The target was a cupin domain-containing protein from the TACK group.

Target sequence: MQVEKLFSSDKSIVLLNSNDRRIGIVLLKPGENVGFHGEGAFEEKLYILRGRGKVIIGDVEREFDEGEIVQINSCKHDVINCGNDILIYVYDCKVKH

Starting minibinder sequence: DPEFLNLLFLNGEVTRAMRFTARDFRFFRDFIVTVYDEYVAENPNPEPAIIAEYERVLREVDREIARARARARAAGGNADDDDNQ

Here is the predicted structure of the unmutated complex.
């Protein structure tokens, strides 16, 4: 499962990377997006530390604001900063084998 | 779980490098609490060393909140006002 190709080297920091779990921090400038990613089976939570944005799954959009926890399960998705400030979130992805 | 300990061990260095404000650290603290609560819920016999490490990290995050507030004051502004609710 290749998370690295979905982030430029300047957009994220990986805090934990194992076969079963990946945790990191993402920073997106206003209007930036991560790019569609999310291969295989996983359960993921995004902890929004600063800013606001949306998660895109297919043609469905789910908005979020700072302080929220966004659950994403086993689907390709994108994350977009819809605000005027830097979007900062922690992702905690539990990989299912 | 050693992987949780690595996260908890590294949080202060990384969050300072990313220029977290006191408000950012408050929400980061909520993330740590959530992960801690999950560990306790999933482990009927939680390991005392892991519990102690979660508690240590929460204390470290609280210190980082205080440091971020002090930095904001030193830069000529008010203390970080993101706690004004």
């Amino acid at each position: 499962m290749q998370v690295e190709k979905l982030f430029s080297s300047d957009k994220s920091i990986v805090l934990l990377n194992s076969n079963d779990r990946r945790i990191g921090i993402v920073l997106l400038k206003p209007g930036e997006n991560v790019g569609f990613h999310g291969e295989g089976a996983f359960e993921e939570k995004l902890y929004i530390l600063r800013g606001r944005g949306k998660v895109i799954i297919g043609d469905v959009e789910r908005e979020f604001d700072e302080g929220e926890i966004v659950q994403i399960n086993s689907c390709k998705h994108d994350v977009i900063n819809c605000g005027n400030d830097i979007l900062i979130y922690v992702y905690d992805c539990k990989v299912k084998h | 779980d050693p992987e949780f300990l690595n996260l908890l061990f590294l949080n202060g260095e990384v969050t300072r490098a990313m220029r977290f404000t006191a408000r950012d650290f408050r929400f980061f603290r909520d993330f740590i609490v959530t992960v801690y609560d999950e560990y306790v819920a999933e482990n009927p016999n939680p390991e005392p060393a892991i519990i102690a490490e979660y508690e240590r990290v929460l204390r470290e995050v609280d210190r980082e909140i205080a440091r971020a507030r002090a930095r904001a004051r030193a830069a000529g502004g008010n203390a970080d006002d993101d706690d004004n609710q």

All structures and binding outcomes described here were predicted computationally, and none was measured.

## Variant 1: Thr34

The starting design, which served as the first baseline, received glutamine in place of Thr34, a helix 2 residue resting against target Tyr47. The change was predicted to make the binder far less potent. No reliable bound arrangement emerged, although the longer polar side chain may have fitted poorly beside the tyrosine ring. Thr34 was kept.

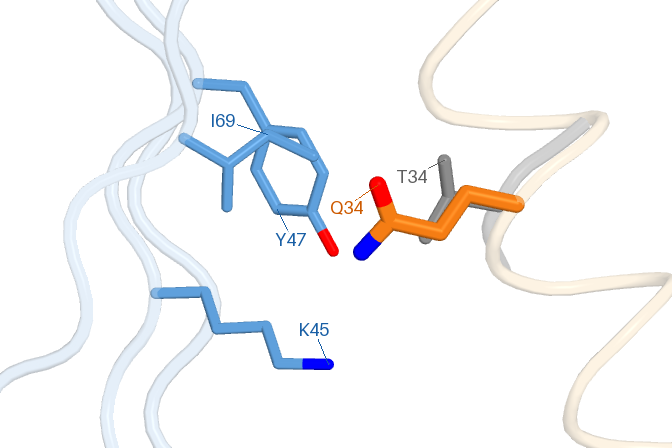
Glutamine (orange) in place of Thr34 (gray), overlaid on the baseline pose, with target Lys45, Tyr47 and Ile69 (blue). In every panel, a dashed line is a polar contact in that particular model; some don't hold up in repeat predictions, and the text doesn't count them.

## Variant 2: Phe20

This variant had methionine in place of Phe20, a binder loop residue that contacted target Leu49 and Ile88. In the predictions, it performed far worse than the baseline and was dropped. Its placement was uncertain, but a flexible chain probably covered these aliphatic residues less well than a broad, rigid ring.

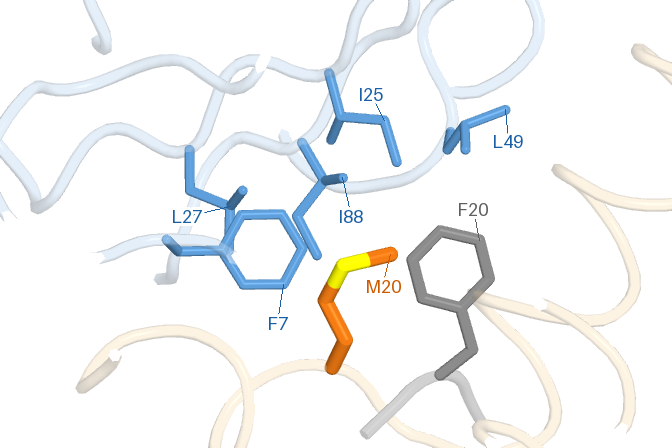
Methionine in place of Phe20, with target Phe7, Ile25, Leu27, Leu49 and Ile88.

## Variant 3: Phe20

Asparagine in place of Phe20 altered the same contact with target Leu49 and Ile88. A large loss of predicted affinity followed, and the complex could not be modelled with confidence. As with methionine, the loss of the aromatic surface was a plausible cause, here compounded by polarity. Phe20 stayed.

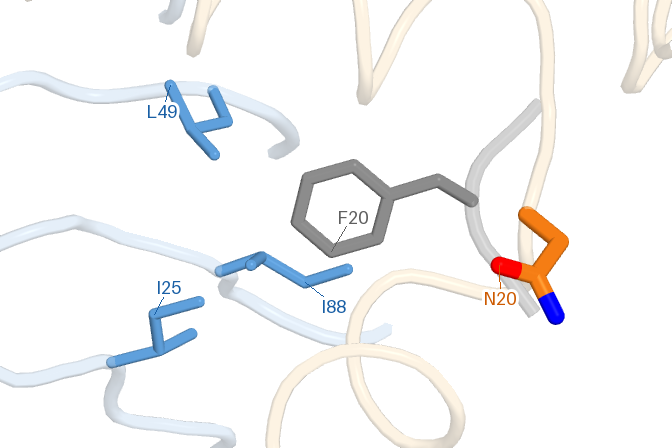
Asparagine in place of Phe20, overlaid on the baseline pose, with target Ile25, Leu49 and Ile88.

## Variant 4: Leu10

Helix 1 received histidine in place of Leu10, which only grazed target Leu15. The binder was predicted to be much less potent than the baseline, so leucine was retained. No dependable pose was obtained, and the faint original contact did not explain so large an effect.

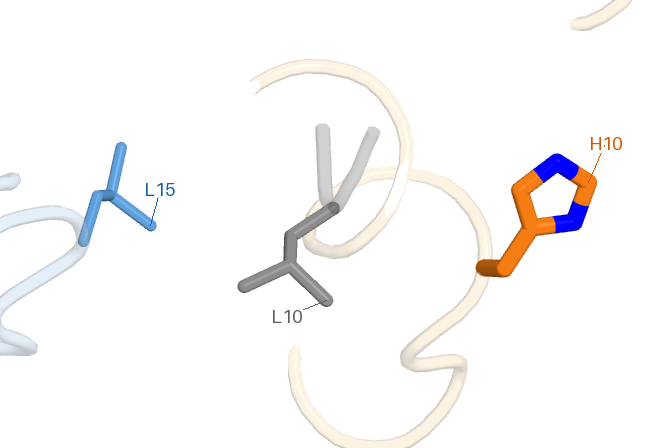
Histidine in place of Leu10, overlaid on the baseline pose, with target Leu15.

## Variant 5: Glu38

Glutamine was put in place of Glu38, a helix 2 residue that formed salt bridges with target Lys45 and Lys94 while lying near the like-charged target Asp92. This form fared far worse than the baseline in the predictions and was discarded. Its binding mode was unresolved. Attraction to the lysines, which a neutral amide would largely forfeit, presumably outweighed repulsion from the aspartate.

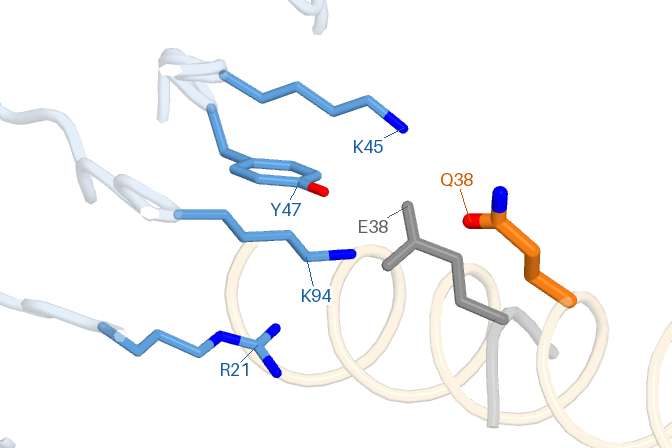
Glutamine in place of Glu38, overlaid on the baseline pose, with target Arg21, Lys45, Tyr47 and Lys94.

## Variant 6: Phe27

The change was isoleucine in place of Phe27, which extended from helix 2 onto target Leu49, Glu66 and Gly67. Predicted affinity fell sharply, and the baseline stood. The binder could not be positioned reliably. Glycine leaves the backbone accessible, and a flat ring may have lain against it better than a short, branched side chain could.

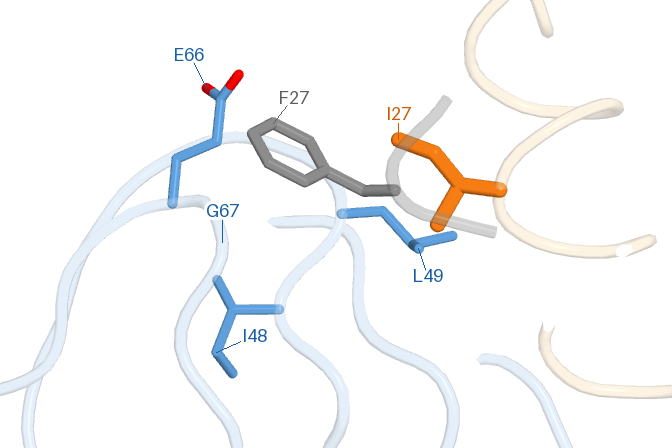
Isoleucine in place of Phe27, with target Ile48, Leu49, Glu66 and Gly67.

## Variant 7: Asp24

Helix 2 received glutamine in place of Asp24, which lay against target Arg50 and formed a salt bridge with it. The change was predicted to make the binder far more potent, and this variant became the baseline.

Gln24 contacted target Glu66 and hydrogen-bonded to it, and the binder shifted. Binder Asn6 gained a backbone-to-backbone hydrogen bond with target Leu15, while binder Phe20 and Phe27 reached target Arg50 and Tyr47, respectively. Binder Leu7 and Met18 parted from target Leu15 and Leu27, and binder Arg23 lost its salt bridge to target Glu66. An amide can donate a hydrogen bond to a glutamate that aspartate would repel, which may have let the neighbouring rings settle more favorably.

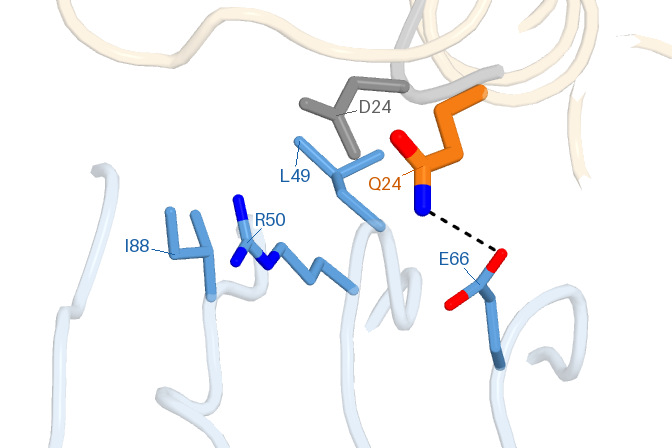
Glutamine in place of Asp24, with target Leu49, Arg50, Glu66 and Ile88.

## Variant 8: Asp1 and Glu13

This variant combined glutamate in place of Asp1, which had no persistent target contact, with glutamine in place of Glu13, a helix 1 residue that brushed target Met1 and Leu6. It was predicted to perform better than the baseline, and both changes were carried forward.

Glu1 still had no stable partner, and Gln13 only skimmed target Leu6. Binder Leu7 gained contacts with target Leu15, Leu16 and Ile23, whereas binder Asn6 lost its backbone hydrogen bond and binder Phe31 left target Asp92. Closer nonpolar packing along helix 1 may have helped, but this comparison could not separate the two changes.

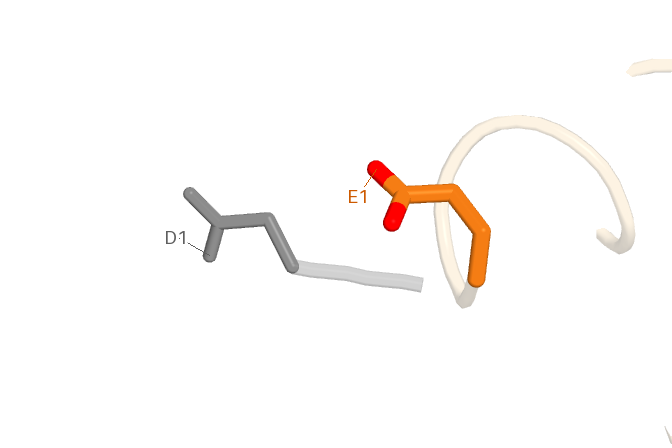
Glutamate in place of Asp1, with the earlier binder overlaid on the new pose and no target residue near enough to show.

## Variant 9: Gln13

Glutamate in place of Gln13, which lightly touched target Leu6, restored the original residue while leaving Glu1. The result was a large loss of predicted affinity, so Gln13 was kept. Glu13 grazed target Met1 and Leu6, and binder Phe31 regained target Asp92. However, binder Leu7 lost target Leu16 and Ile23, and binder Ala17 lost target Leu6. This pointed to Gln13 as the useful change in the preceding pair, perhaps because a neutral residue let helix 1 sit closer to a nonpolar surface.

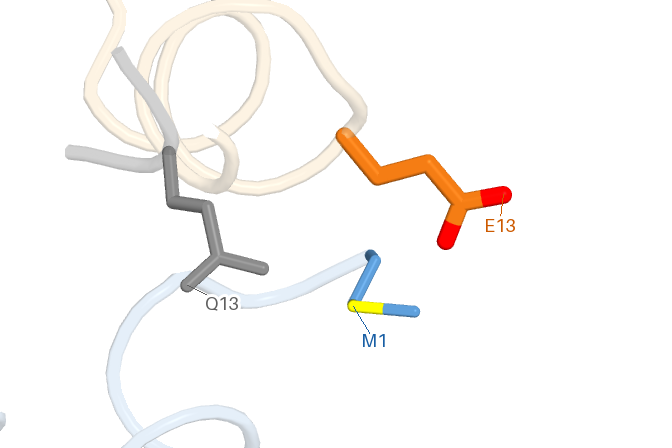
Glutamate in place of Gln13, with the earlier binder overlaid on the new pose, near target Met1.

## Variant 10: Gln24 and Phe31

Helix 2 received arginine in place of Gln24, the hydrogen-bond partner of target Glu66, and glycine in place of Phe31, which covered target Ile23, Tyr47 and Val90. The pair was predicted to leave the binder far less potent and was not kept. No trustworthy complex was obtained. Glycine removes a large nonpolar surface and tends to destabilize helices, but either change could have been responsible.

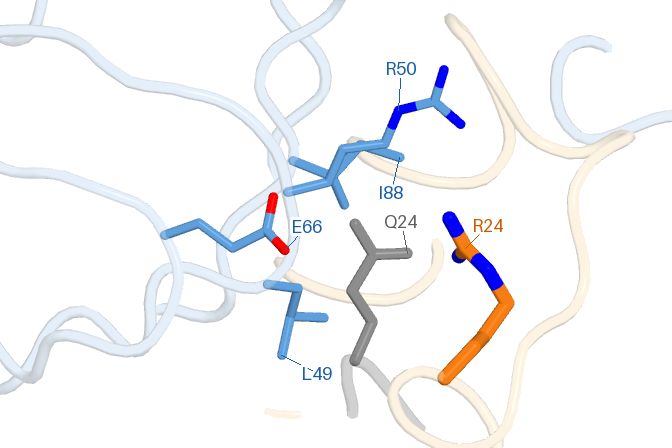
Arginine in place of Gln24, overlaid on the baseline pose, with target Leu49, Arg50, Glu66 and Ile88.

## Variant 11: Ala17

This variant had glutamate in place of Ala17, a helix 1 residue nestled against target Met1 and Leu6. It performed worse than the baseline in the predictions and was set aside. Glu17 hydrogen-bonded to the backbone of target Met1 and contacted target Met1 and Val3, but not Leu6. The new bond may not have repaid the cost of a larger, charged group among nonpolar residues.

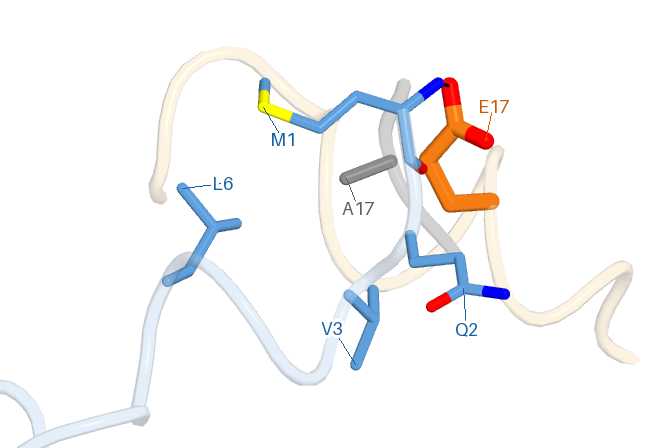
Glutamate in place of Ala17, with target Met1, Gln2, Val3 and Leu6.

## Variant 12: Phe27 and Thr34

Methionine in place of Phe27 was paired with valine in place of Thr34. The phenylalanine had spanned target Tyr47, Ile48, Leu49, Gly67 and Ile69, while the threonine just reached target Tyr47. Predicted affinity dropped steeply, and neither change was adopted.

Met27 kept all of the ring's partners except Ile69, and Val34 made no lasting contact. Binder Leu7 lost target Leu16 and Ile23, and binder Met18 lost target Val3. The pair therefore seemed to loosen distant parts of the interface, though their separate contributions were unknown.

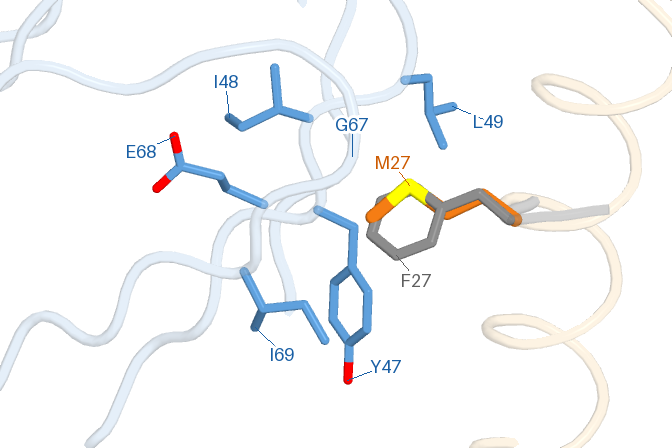
Methionine in place of Phe27, with target Tyr47, Ile48, Leu49, Gly67, Glu68 and Ile69.

## Variant 13: Leu10

The change was isoleucine in place of Leu10, which in this baseline sat against target Leu15. It was predicted to make the binder less potent, and leucine remained. Ile10 still contacted target Leu15, so the contacts did not account for the decline. Branching next to the backbone may have suited the helix less well.

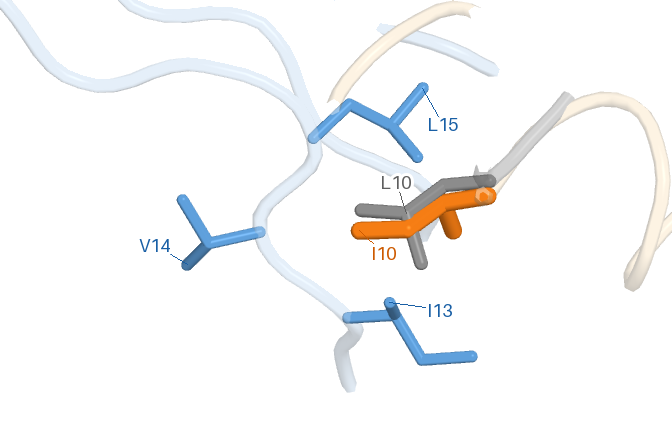
Isoleucine in place of Leu10, with target Ile13, Val14 and Leu15.

## Variant 14: Gln24 and Thr34

This variant carried tyrosine in place of both Gln24, which hydrogen-bonded to target Glu66, and Thr34, which skimmed target Tyr47. Its predicted performance was far below that of the baseline, which was retained. The bound geometry was uncertain. One or both bulky rings may have crowded the space between helix 2 and the target.

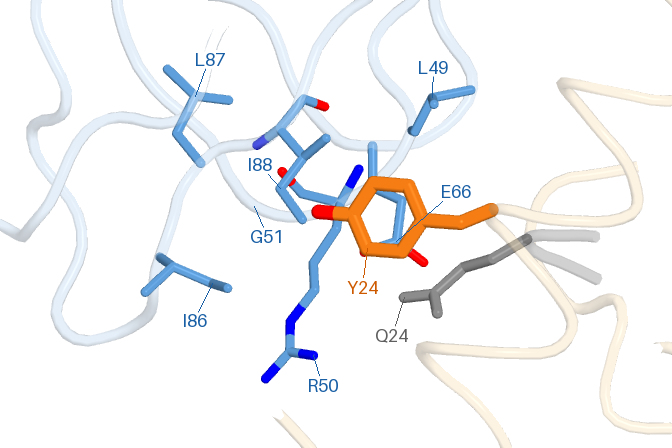
Tyrosine in place of Gln24, overlaid on the baseline pose, with target residues including Leu49, Arg50, Glu66 and Ile88.

## Variant 15: Met18

The binder loop received glutamine in place of Met18, which lay against target Val3 and Ile88. The variant showed a large loss of predicted affinity and was dropped.

Gln18 kept target Ile88 and made a backbone-mediated hydrogen bond with target Arg50. Binder Gln24 also bonded to that arginine, and binder Arg23 regained its salt bridge with target Glu66. Meanwhile, binder Leu7, Ala17 and Phe28 lost target Leu16, Leu6 and Val90, respectively. The added polar interactions apparently did not make up for the lost hydrophobic packing.

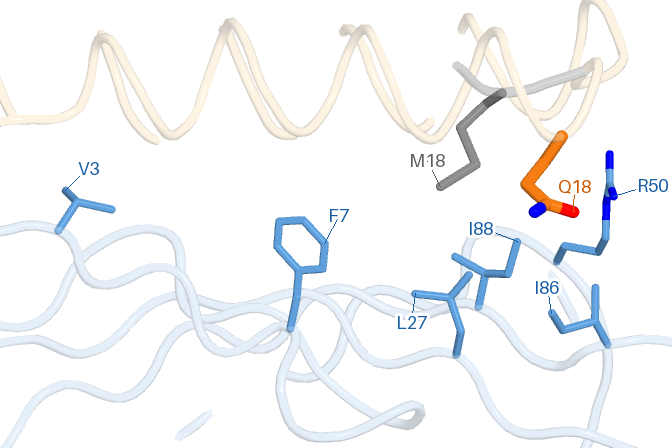
Glutamine in place of Met18, with target Val3, Phe7, Leu27, Arg50, Ile86 and Ile88.

## Variant 16: Leu10 and Arg19

Valine in place of Leu10, which contacted target Leu15, accompanied methionine in place of Arg19, a loop residue that grazed target Arg50. Together they were predicted to render the binder much less potent, and the baseline was unchanged.

Met19 still brushed target Arg50, but Val10 had no consistent partner. Binder Leu7 separated from target Leu16 and Ile23, and binder Met18 from target Val3. Valine was perhaps too short to reach target Leu15, although an effect of Met19 could not be excluded.

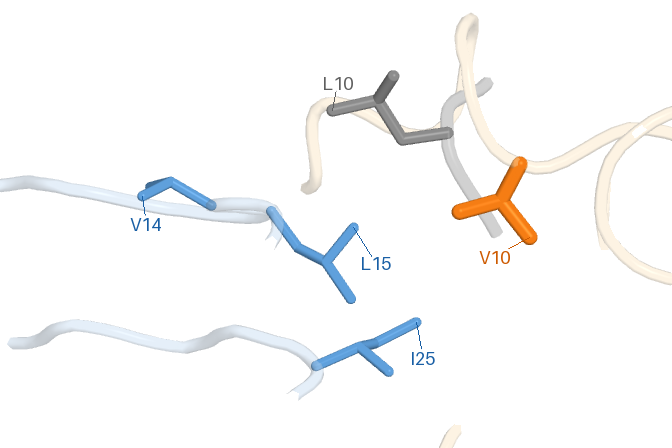
Valine in place of Leu10, with target Val14, Leu15 and Ile25.

## Variant 17: Ala17 and Val35

This variant had tryptophan in place of Ala17, which contacted target Met1 and Leu6, and histidine in place of Val35, a helix 2 residue in marginal contact with target Arg21, Ile23 and Asp92. It was predicted to perform worse than the baseline and was not carried forward.

Trp17 lay across target Gln2, Val3 and Leu6, His35 grazed target Arg21 and Ile23, and the binder moved. Binder Glu3 and Asn6 gained hydrogen bonds to target Ser18 and the Leu15 backbone, respectively, and binder Leu5 reached target Ile23. In exchange, binder Leu7 lost target Leu16 and Ile23, and binder Leu10 lost target Leu15. Added bulk at either site may have displaced helix 1.

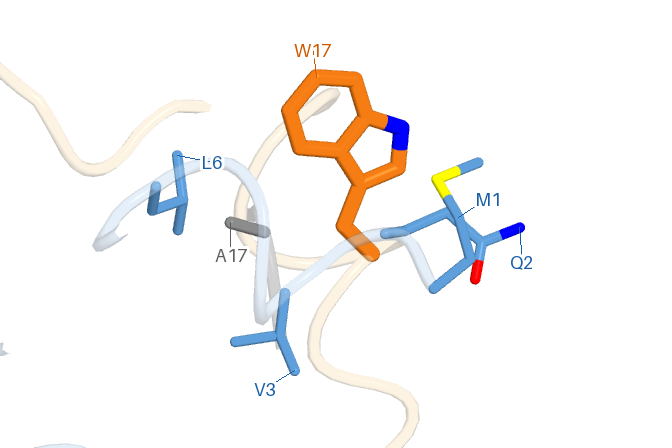
Tryptophan in place of Ala17, with target Met1, Gln2, Val3 and Leu6.

## Variant 18: Glu38

Threonine was put in place of Glu38, which in this baseline formed salt bridges with target Arg21 and Lys94, close to target Asp92. Predicted affinity fell markedly, and glutamate was kept. No convincing pose was found. Like the earlier glutamine, threonine lacked the negative charge that probably held this part of helix 2 against the target's basic residues.

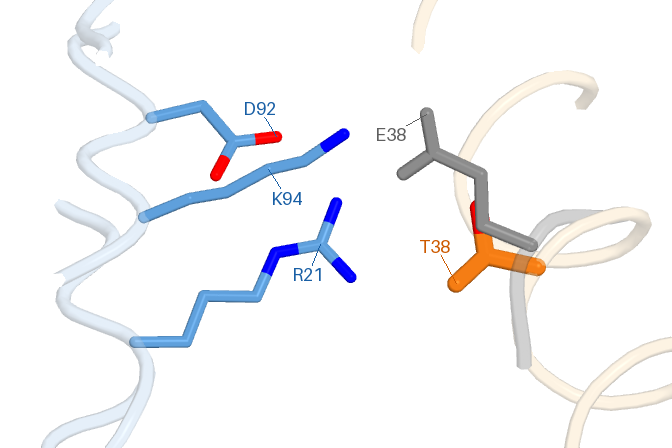
Threonine in place of Glu38, overlaid on the baseline pose, with target Arg21, Asp92 and Lys94.

## Final design and target preferences

The best design overall was variant 8, with glutamate in place of Asp1 and glutamine in place of both Glu13 and Asp24. It was predicted to bind far better than the starting design, and its interface was modelled with confidence.

Final sequence: EPEFLNLLFLNGQVTRAMRFTARQFRFFRDFIVTVYDEYVAENPNPEPAIIAEYERVLREVDREIARARARARAAGGNADDDDNQ

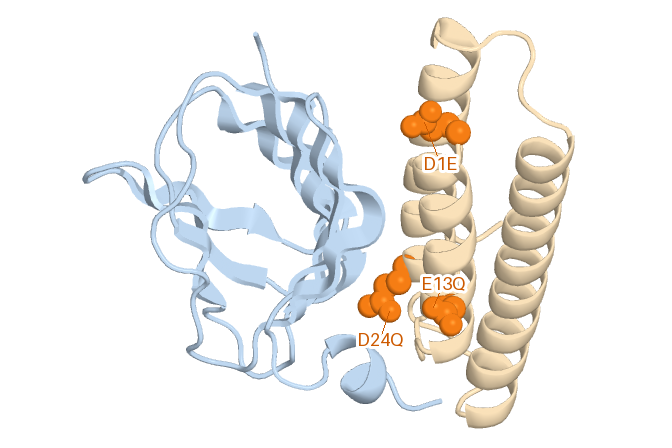
The final complex, with the target in pale blue, the binder in pale orange and the side chains that differ from the start as orange spheres.

The predictions favored a broad hydrophobic face laid across the target's strands. Binder Phe20 covered target Leu49, Arg50 and Ile88, and binder Phe27 covered target Tyr47 to Leu49, Gly67 and Ile69. Phenylalanine outperformed every single replacement tried at those two positions. Binder Phe28 and Phe31 extended this face over target Val90, although neither was changed alone. Binder Leu7, Leu10 and Val14 together met target Leu15, Leu16, Ile23 and Ile25, with leucine preferred even to isoleucine at position 10. Near the target's N terminus, the favored binder residues were neutral Gln13, small Ala17 and nonpolar Met18.

Among polar contacts, the predictions favored glutamine at binder position 24, facing target Glu66, and glutamate at position 38, facing target Arg21 and Lys94. They disfavored acidic residues at binder positions 13, 17 and 24, glutamine in place of Thr34, loss of the charge at position 38, and new hydrogen bonds gained at the expense of hydrophobic packing.